Fitting an antibody to an acidic, helical surface

An acidic protein surface poses a chemical problem: its carboxylates are comfortable in water, and a binder that covers them must offer something in return, while also fitting the aromatic and aliphatic side chains between them. The target here, an HPr domain-containing protein from Alkalibacillus, presents such a surface, and the binder is an antibody Fv. All structures and binding effects below come from computation, not experiment.

Target sequence: MKEIYTETIQLENQLTMYEILSLHEYSQTVDGDFYFITEHGVVAPRNLPKLVSTFLTLDETSELKVVIEGYDVNQIFTDIKECIKEEEAEKVALV

Starting antibody: VH: EVQLLESGGGLVQPGGSLRLSCAASGLTSRSSSKTWVRQAPGKGLEWVSGIYGSRGSTYYADSVKGRFTISRDNSKNTLYLQMNSLRAEDTAVYYCAKHLVGLPRIKYWGQGTLVTVSS VL: DIQMTQSPSSLSASVGDRVTITCRSSQGISIYLAWYQQKPEKAPQSLIYAIVYLASGVPSRFSGSGSGTDFTLTISNLQPEDFATYYCQQFYSYPFTFGGGTKVEIK

The predicted pose of the binder on its target:
């Protein structure tokens, strides 16, 4: 029987493009579903254009609500946190 | 805090076998990609084998292909390397390394276990 | 296999110096390049991922740059704890090869 789990993630920094793409990749292989509720609306991570636009404009929010549906929702939550919970990398100019 | 602990190294004769283990502790993904990296004495790092993604696809360096087998037990968050037909060239410290979930990004390294292959 | 060539193989520097280490791949590897630091008799530690992003807890004096086949690790204001060996690794295609390493020594 699938469970539904809702939890809040405190973002300390804006996500890098690498982290956003990691969420998208994970969403395509996970045994379950998840989506985010933000000030800009609801976004499913499989919708890559909306995922990118939503997360790149969230630099003013510190809170992200995630809704998870699946058989091992605690493991899915741990995996989501691994995609996004890192100290913001200091961006340096590309050559 | 997440820690990786390797075990199973030791002294073995050429042609022998060893099985390395790497246990993860702490709150971390059980299905993320995991890899073995070795370092011969005084030498650089060499990627040996990896098990990638939730599907657990396995890959090997040519130098170990057919002799080494990587596997994992997700319920125990443990990674294994079965090493058969060992050669002197396999003498090294063997590190396990664990990716974060998503695109390739190693976050955690074990402290290594020494394998010595000598007569 | 993708060959990763690091240069120099070693260098001597003083505290406060700015050092530059290069890594060149034998073919394009997109953004799939990482840097590691290894101190004597210790495990490697992750330093930079995706060419430019600092791993958690890495000081801002470390920076990465590059594209295509040419990549650079820069350490500004070198500190005593930065004397170590540095490796690059590509994650573009299997096998995920490392560079040969660059040892940074105190002058």
């Amino acid at each position: 029987m699938k469970e539904i789990y809702t939890e809040t993630i405190q973002l300390e920094n804006q996500l890098t493009m690498y982290e956003i793409l990691s969420l998208h990749e994970y969403s395509q292989t996970v045994d379950g579903d998840f989506y985010f509720i933000t000030e800009h609306g609801v976004v499913a991570p499989r919708n890559l254009p909306k995922l990118v636009s939503t997360f790149l404009t969230l630099d003013e929010t510190s809170e992200l609500k995630v809704v998870i549906e699946g058989y091992d929702v605690n493991q899915i939550f741990t995996d989501i946190k691994e995609c996004i919970k890192e100290e913001e990398a200091e961006k340096v100019a590309l050559v | 805090e997440v820690q990786l602990l390797e075990s199973g190294g030791g002294l073995v004769q050429p042609g022998g076998s060893l099985r390395l283990s790497c246990a993860a502790s702490g709150l971390t993904s059980r299905s993320s990609s995991k890899t073995w990296v070795r370092q011969a004495p005084g030498k650089g790092l060499e990627w040996v084998s990896g098990i990638y993604g939730s599907r657990g696809s396995t890959y090997y360096a040519d130098s170990v292909k057919g002799r080494f087998t990587i596997s994992r037990d997700n319920s125990k968050n443990t990674l294994y390397l079965q090493m058969n037909s060992l050669r002197a060239e396999d003498t090294a410290v063997y590190y396990c390394a664990k990716h974060l979930v998503g695109l390739p990004r190693i976050k955690y390294w074990g402290q290594g276990t020494l394998v010595t292959v000598s007569s | 296999d993708i060959q990763m060539t690091q240069s120099p193989s070693s260098l001597s520097a003083s505290v406060g110096d700015r050092v530059t280490i290069t890594c060149r791949s034998s073919q394009g590897i997109s953004i799939y390049l990482a840097w590691y630091q290894q101190k004597p008799e210790k495990a490697p530690q992750s330093l930079i991922y995706a060419i430019v992003y600092l791993a958690s807890g890495v000081p801002s004096r470390f920076s990465g740059s590059g594209s295509g086949t040419d990549f650079t690790l820069t350490i500004s204001n070198l500190q005593p704890e930065d004397f170590a060996t540095y490796y690059c690794q590509q994650f573009y295609s299997y096998p995920f090869t490392f560079g040969g390493g660059t040892k940074v020594e105190i002058k």

Numbering runs sequentially along each chain, not by an antibody scheme. Antibody residues are labelled heavy-chain or light-chain, and all others belong to the target. Each candidate is built from, and compared with, the best design so far, called the parent.

What happens with aspartate in place of heavy-chain Ser31, glycine in place of heavy-chain Arg105, leucine in place of light-chain Ile51 and phenylalanine in place of light-chain Tyr53? Respectively, the old residues graze Asp79, form salt bridges with Glu19 and Glu86, make no lasting contact, and rest on Thr16. Predicted affinity decreases sharply, and no reliable pose emerges. Adding an acid and removing a base plausibly suits this acidic site poorly.

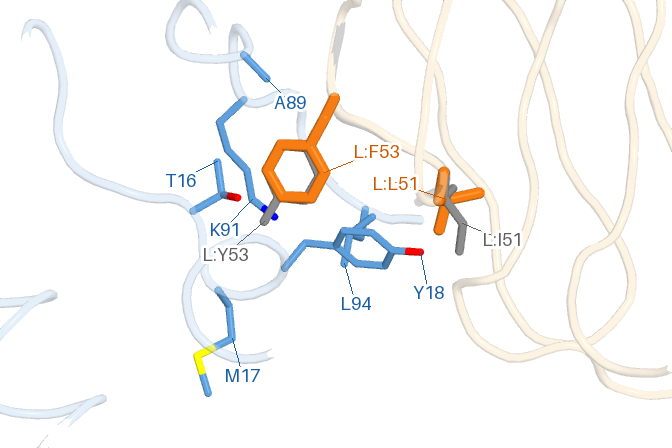
Light-chain phenylalanine 53 and leucine 51 are overlaid on the parent's pose near Thr16 and Tyr18, with old side chains gray, new ones orange and target residues blue. Throughout, dashed lines are the polar contacts of just the one model drawn; the text counts only contacts that most of the models share.

How about tyrosine in place of heavy-chain Arg30, alanine in place of heavy-chain Leu100 and arginine in place of light-chain Tyr32? The originals lie against Gln75, against Glu82 and lightly on Tyr18, respectively. Predicted binding is improved, and this becomes the parent. The pose shifts, the new tyrosine and alanine touch only lightly, and light-chain Arg32 forms a salt bridge with Glu25. That pairing may contribute, though hydrogen bonds also rearrange elsewhere.

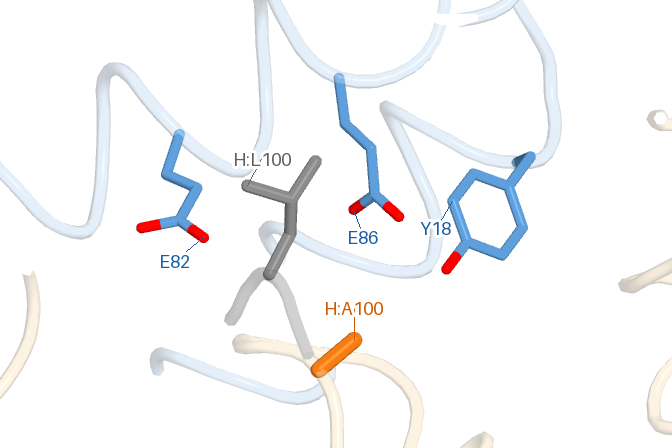
Alanine replaces heavy-chain Leu100 near Tyr18, Glu82 and Glu86.

What follows from glutamine in place of heavy-chain Thr28, serine in place of heavy-chain Tyr30, asparagine in place of heavy-chain Val101 and tyrosine in place of light-chain Ala50? The threonine has a backbone hydrogen bond with Gln75, which the tyrosine brushes. The valine nestles against Tyr26, Asp79 and Glu82, and the alanine against Tyr18. These edits are expected to hurt badly, leaving no dependable pose. A polar amide may fit the valine's niche poorly, or tyrosine may crowd Tyr18.

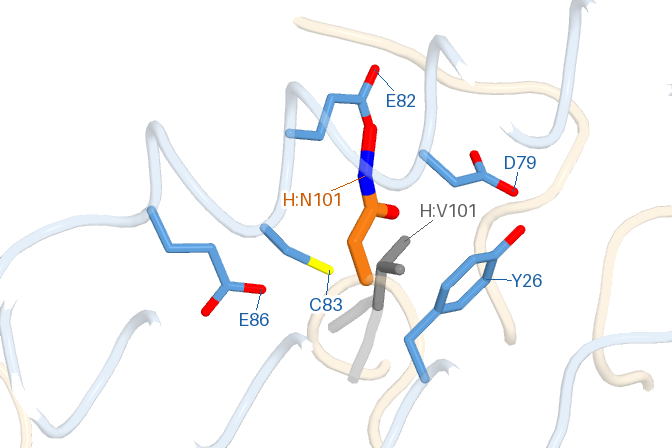
Asparagine replaces heavy-chain Val101 among Tyr26, Asp79, Glu82 and Cys83.

What of alanine in place of heavy-chain Thr28, phenylalanine in place of heavy-chain Arg55 and histidine in place of light-chain Tyr49? In order, the old residues bond to Gln75, skim Gln28 and Thr29, and lean on Tyr18. Predicted affinity decreases. In a shifted pose, the phenylalanine reaches Asp31 and Tyr71 and the histidine hydrogen-bonds to Tyr18. The Gln75 bond and light-chain packing on Tyr18 and Leu21 disappear, perhaps outweighing those gains.

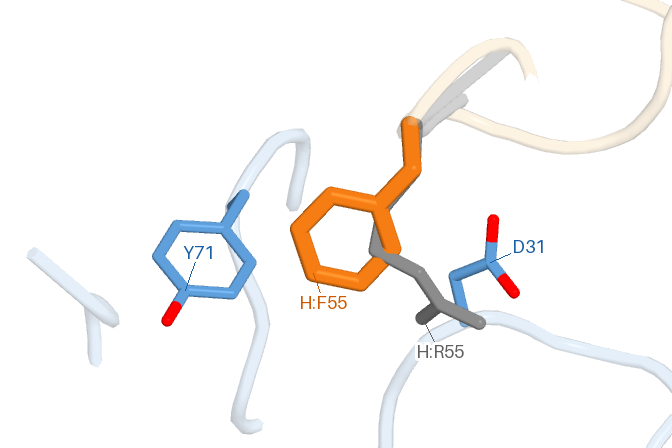
Phenylalanine replaces heavy-chain Arg55 near Asp31 and Tyr71, with the parent overlaid on the new pose.

What comes of asparagine in place of heavy-chain His99, aspartate in place of light-chain Ser30, phenylalanine in place of light-chain Tyr94 and leucine in place of light-chain Phe96? None of the old residues steadily touches the target. The set is expected to help and is carried forward. The replacements make no steady contact either, but heavy-chain Val101 and Leu103 gain contact with Ser22, and light-chain Ile31 with Met17. The effect is presumably indirect, through loop shape.

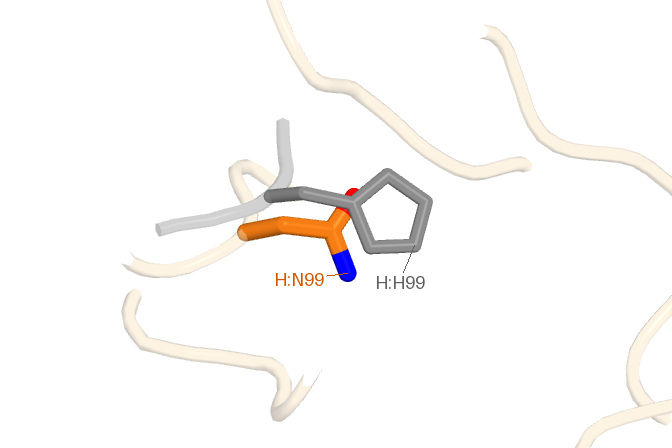
Asparagine replaces heavy-chain His99, with no target residue close enough to draw.

How does a candidate fare with asparagine in place of both heavy-chain Leu27 and Gly102, arginine in place of heavy-chain Lys107 and tyrosine in place of light-chain Ile31? The leucine has no steady partner, and the glycine skims Ser22, Glu25 and Tyr26. The lysine pairs with Glu82 and Glu86, while the isoleucine covers Met17, Tyr18 and Leu21. Predicted binding is greatly reduced, with no trustworthy pose. Added bulk at the glycine or isoleucine could push the surfaces apart.

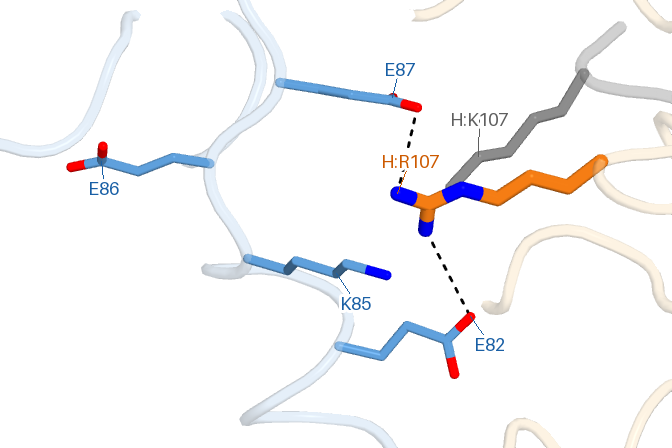
Arginine replaces heavy-chain Lys107 near Glu82, Glu86 and Glu87.

What about arginine in place of heavy-chain Tyr30, serine in place of light-chain Asp30 and threonine in place of light-chain Ile51? Only the tyrosine has a steady partner, Gln75. Predicted affinity decreases. The arginine forms a salt bridge with Asp72, but light-chain Ile31 loses Met17 and Leu21. An exposed ion pair, competing with water, may not repay lost hydrophobic packing.

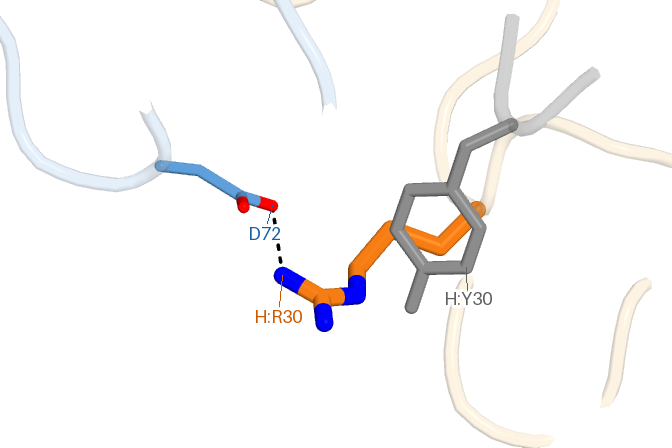
Arginine replaces heavy-chain Tyr30 near Asp72, with the parent overlaid on the new pose.

What results from alanine in place of heavy-chain Tyr30, arginine in place of heavy-chain Ala100, phenylalanine in place of heavy-chain Leu103 and glutamate in place of light-chain Tyr49? The first rests on Gln75, and the second grazes Tyr18 and Glu86. The leucine lies along Tyr18, Leu21, Ser22 and Glu25, and the light-chain tyrosine against Tyr18 and Glu86. Predicted affinity decreases steeply, and the pose becomes uncertain. Crowding near Tyr18 and repulsion from Glu86 are both possible causes.

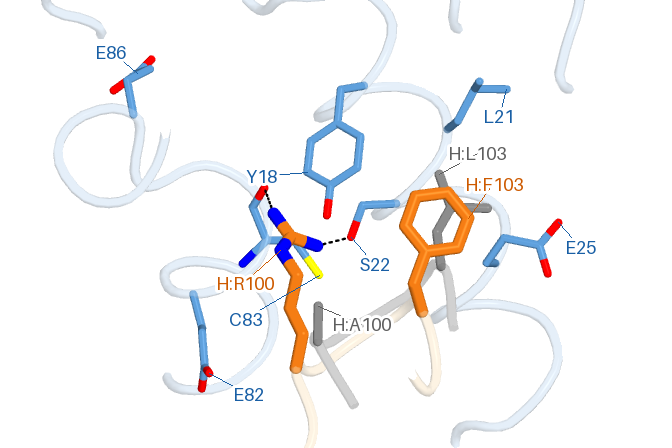
Heavy-chain phenylalanine 103 and arginine 100 appear with Tyr18, Leu21, Glu82 and Glu86.

What is the effect of leucine in place of heavy-chain Ser33, aspartate in place of heavy-chain Ser57, serine in place of light-chain Val52 and alanine in place of light-chain Tyr53? The tyrosine leans on Thr16, and the others have no lasting contact. Predicted binding is improved, making this the parent. No new residue steadily meets the target, yet heavy-chain Ser31 now hydrogen-bonds to Asp79, heavy-chain Tyr52 meets Thr29 and heavy-chain Arg55 meets Asp31. The loops may settle better, even though heavy-chain Lys107 releases Glu82.

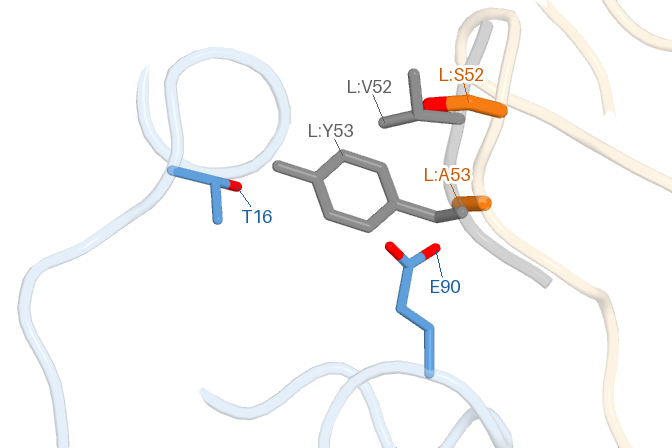
Light-chain alanine 53 and serine 52 appear with Thr16 and Glu90.

What happens with valine in place of heavy-chain Ser29, asparagine in place of heavy-chain Ser54 and isoleucine in place of heavy-chain Leu103? The serines hydrogen-bond to Asp79 and the Thr29 backbone, respectively, and the leucine spans Tyr18, Leu21, Ser22 and Glu25. Predicted binding is much reduced. The asparagine and isoleucine keep those partners, but valine has no hydroxyl for Asp79, and heavy-chain Thr28 loses its bonds to Gln75 and Glu82. Disruption of this polar network is a likely contributor.

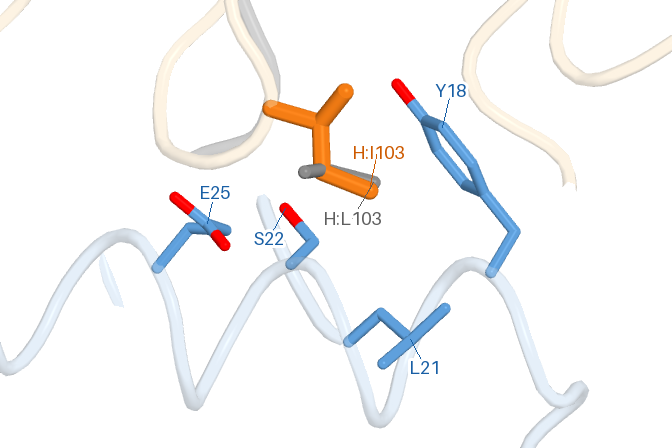
Isoleucine replaces heavy-chain Leu103 beside Tyr18, Leu21, Ser22 and Glu25.

How about threonine in place of heavy-chain Tyr52, serine in place of heavy-chain Gly102 and aspartate in place of light-chain Tyr49? The heavy-chain tyrosine sits on Thr29, the glycine skims Ser22, Glu25, Tyr26 and Cys83, and the light-chain tyrosine contacts Tyr18 and Glu86. The combination is expected to hurt severely, and yields no credible pose. Even serine may be too large here, though an acid facing Glu86 is also suspect.

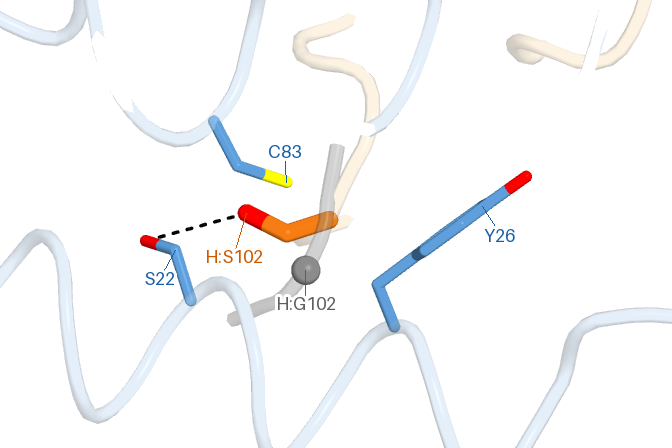
Serine replaces heavy-chain Gly102 near Ser22, Tyr26 and Cys83.

What of arginine in place of heavy-chain Tyr30, serine in place of heavy-chain Tyr52 and valine in place of light-chain Ser52? The first tyrosine now hydrogen-bonds to Asp72 and rests on it and Gln75, the second lies on Thr29, and the serine has no steady partner. Predicted affinity decreases greatly. The arginine pairs with Asp72, but the new serine misses Thr29, and heavy-chain Thr28 loses its bonds. The rings probably provide support that one salt bridge cannot replace.

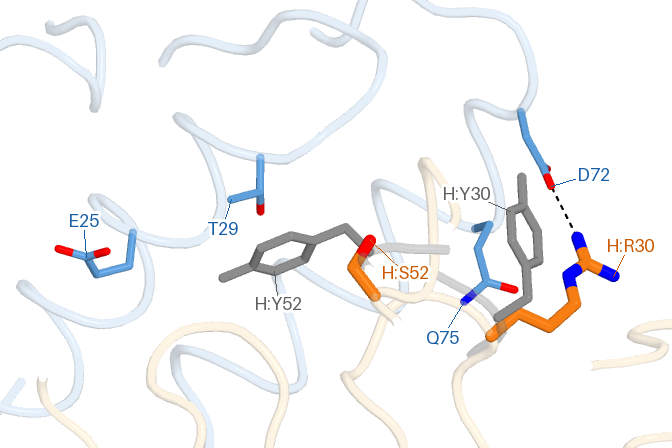
Heavy-chain arginine 30 and serine 52 appear with Thr29, Asp72 and Gln75.

What comes of tyrosine in place of heavy-chain Arg55, with arginine in place of heavy-chain Ser29, heavy-chain Lys107 and light-chain Tyr49? In order, the originals engage Gln28, Thr29 and Asp31; bond to Asp79; make no steady contact; and rest on Tyr18 and Glu86. Predicted binding is reduced. The arginines form salt bridges with Asp79, Glu82, Glu86 and Glu87, but the new tyrosine only brushes Asp31, and heavy-chain Thr28 and Tyr30 lose hydrogen bonds. Opposite charge apparently does not substitute for fit.

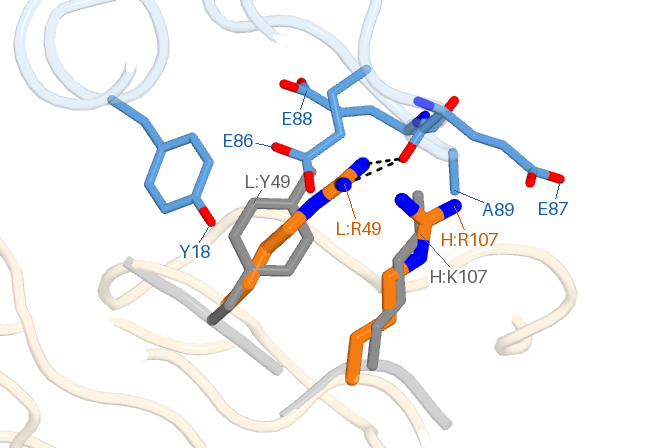
Light-chain arginine 49 and heavy-chain arginine 107 appear with Tyr18, Glu86, Glu87 and Glu88.

What follows from phenylalanine in place of heavy-chain Leu103, lysine in place of heavy-chain Arg105, serine in place of heavy-chain Lys107 and isoleucine in place of light-chain Ala53? The leucine covers Tyr18, Leu21, Ser22 and Glu25, the arginine bonds to Tyr18 and pairs with Glu86, and the others lack steady contacts. This is expected to hurt a great deal. The phenylalanine, lysine and isoleucine all meet Tyr18, but the pose shifts, giving up the leucine's Leu21 contact and the Glu86 salt bridge. Crowding around Tyr18 may displace the antibody.

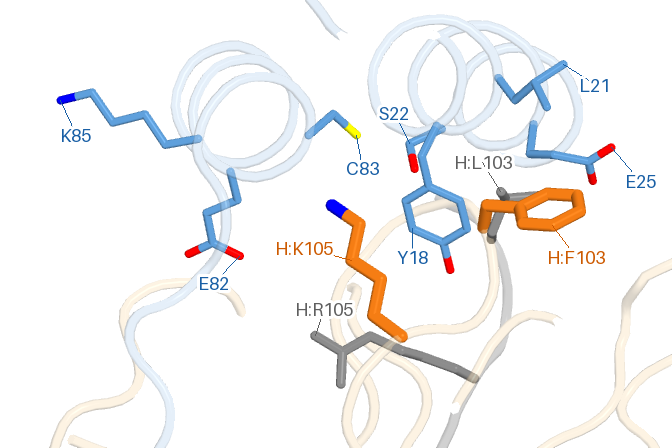
Heavy-chain phenylalanine 103 and lysine 105 appear with Tyr18, Leu21, Ser22 and Glu25.

How does a candidate fare with arginine in place of heavy-chain Tyr30, phenylalanine in place of heavy-chain Gly102 and lysine in place of light-chain Ser56? The tyrosine holds Asp72 and Gln75, the glycine passes close to Ser22, Glu25, Tyr26 and Cys83, and the serine grazes Ala89. Predicted affinity decreases sharply, with no settled pose. Arginine 30 has allowed a pose before, so a ring in the glycine's narrow space seems the likelier obstacle.

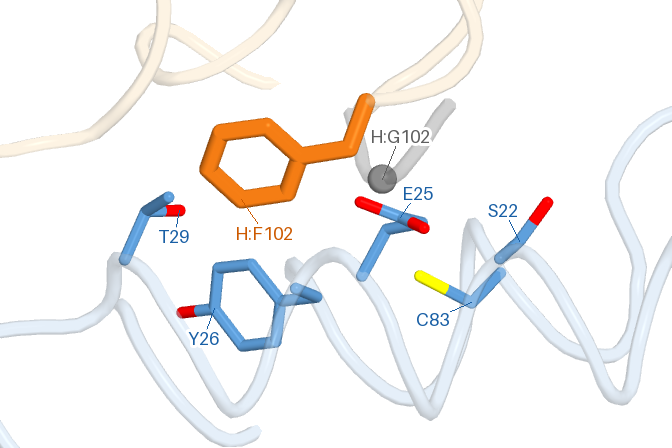
Phenylalanine replaces heavy-chain Gly102 among Ser22, Glu25, Tyr26 and Cys83.

What about a light-chain set, with aspartate in place of Ala50, lysine in place of Ser52, valine in place of Ala53 and alanine in place of Ser56? Light-chain Ala50 sits against Tyr18 and light-chain Ser56 brushes Ala89, while the others have no steady partners. Predicted binding is heavily reduced, and no convincing pose appears. Burying a carboxylate against Tyr18 could be costly, although no candidate isolates that edit.

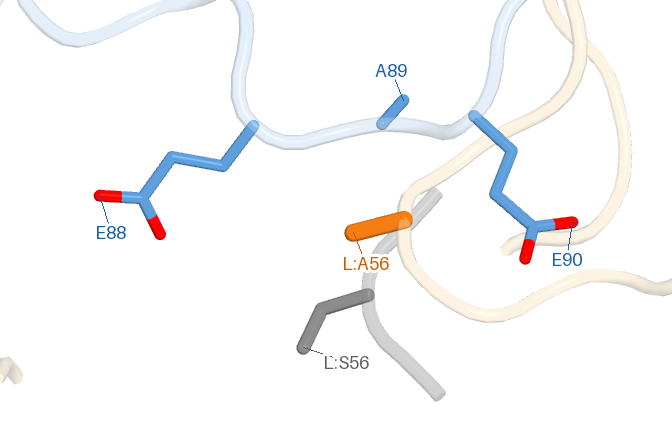
Alanine replaces light-chain Ser56 near Glu88, Ala89 and Glu90.

What results from a heavy-chain set, with arginine in place of Tyr30, asparagine in place of Ser31, and isoleucine in place of both Arg55 and Ala100? In order, these touch the target's Asp72 and Gln75; Asp79; Gln28, Thr29 and Asp31; and, faintly, Tyr18. Predicted affinity decreases. The pose shifts: the arginine pairs with Asp72, the asparagine turns to Tyr26 and Thr29, and isoleucine 100 reaches Glu82. Isoleucine 55 finds no partner and heavy-chain Thr28 loses its bonds, losses that seem to outweigh the gains.

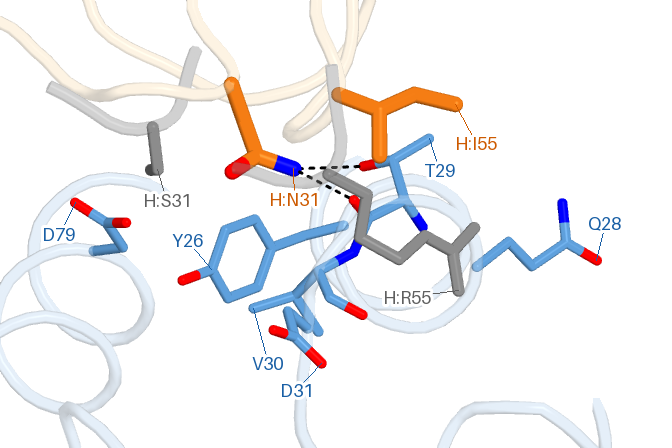
Heavy-chain asparagine 31 and isoleucine 55 appear with Tyr26, Thr29, Asp31 and Asp79.

The best design overall is the parent formed by the second, fifth and ninth candidates' edits. Its modelled interface is confident, and its predicted binding is greatly improved over the start.

Its sequence: VH: EVQLLESGGGLVQPGGSLRLSCAASGLTSYSSLKTWVRQAPGKGLEWVSGIYGSRGDTYYADSVKGRFTISRDNSKNTLYLQMNSLRAEDTAVYYCAKNAVGLPRIKYWGQGTLVTVSS VL: DIQMTQSPSSLSASVGDRVTITCRSSQGIDIRLAWYQQKPEKAPQSLIYAISALASGVPSRFSGSGSGTDFTLTISNLQPEDFATYYCQQFYSFPLTFGGGTKVEIK

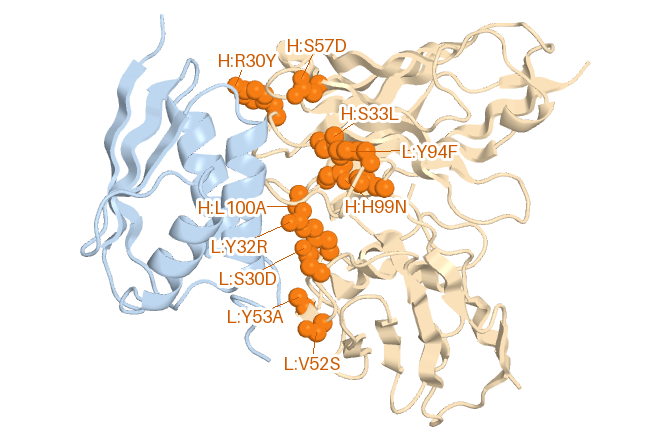
The whole final complex shows the target in pale blue, the antibody in pale orange and side chains differing from the start as orange spheres.

Because edits always come in groups, preferences at single positions remain inferences. The predictions favor a compact nonpolar core: heavy-chain Val101 against Tyr26 and Cys83, heavy-chain Leu103 along the helix from Tyr18 to Glu25, and heavy-chain Gly102 between them, where every candidate with a side chain loses its pose. Around Tyr18 they favor close packing from aliphatic light-chain Ile31, small light-chain Ala50 and aromatic light-chain Tyr49 and Phe91, with heavy-chain Arg105 linking Tyr18 to Glu86.

Along the acidic stretch from Asp72 to Glu82, they favor neutral hydrogen-bond donors at heavy-chain Thr28, Ser29, Tyr30 and Ser31. Near Thr29, they favor the ring of heavy-chain Tyr52 and backbone-binding groups at heavy-chain Ser54 and Arg55. They disfavor extra bulk in the core, acids facing Tyr18 or the target's carboxylates, and salt bridges bought at the expense of existing packing and hydrogen bonds.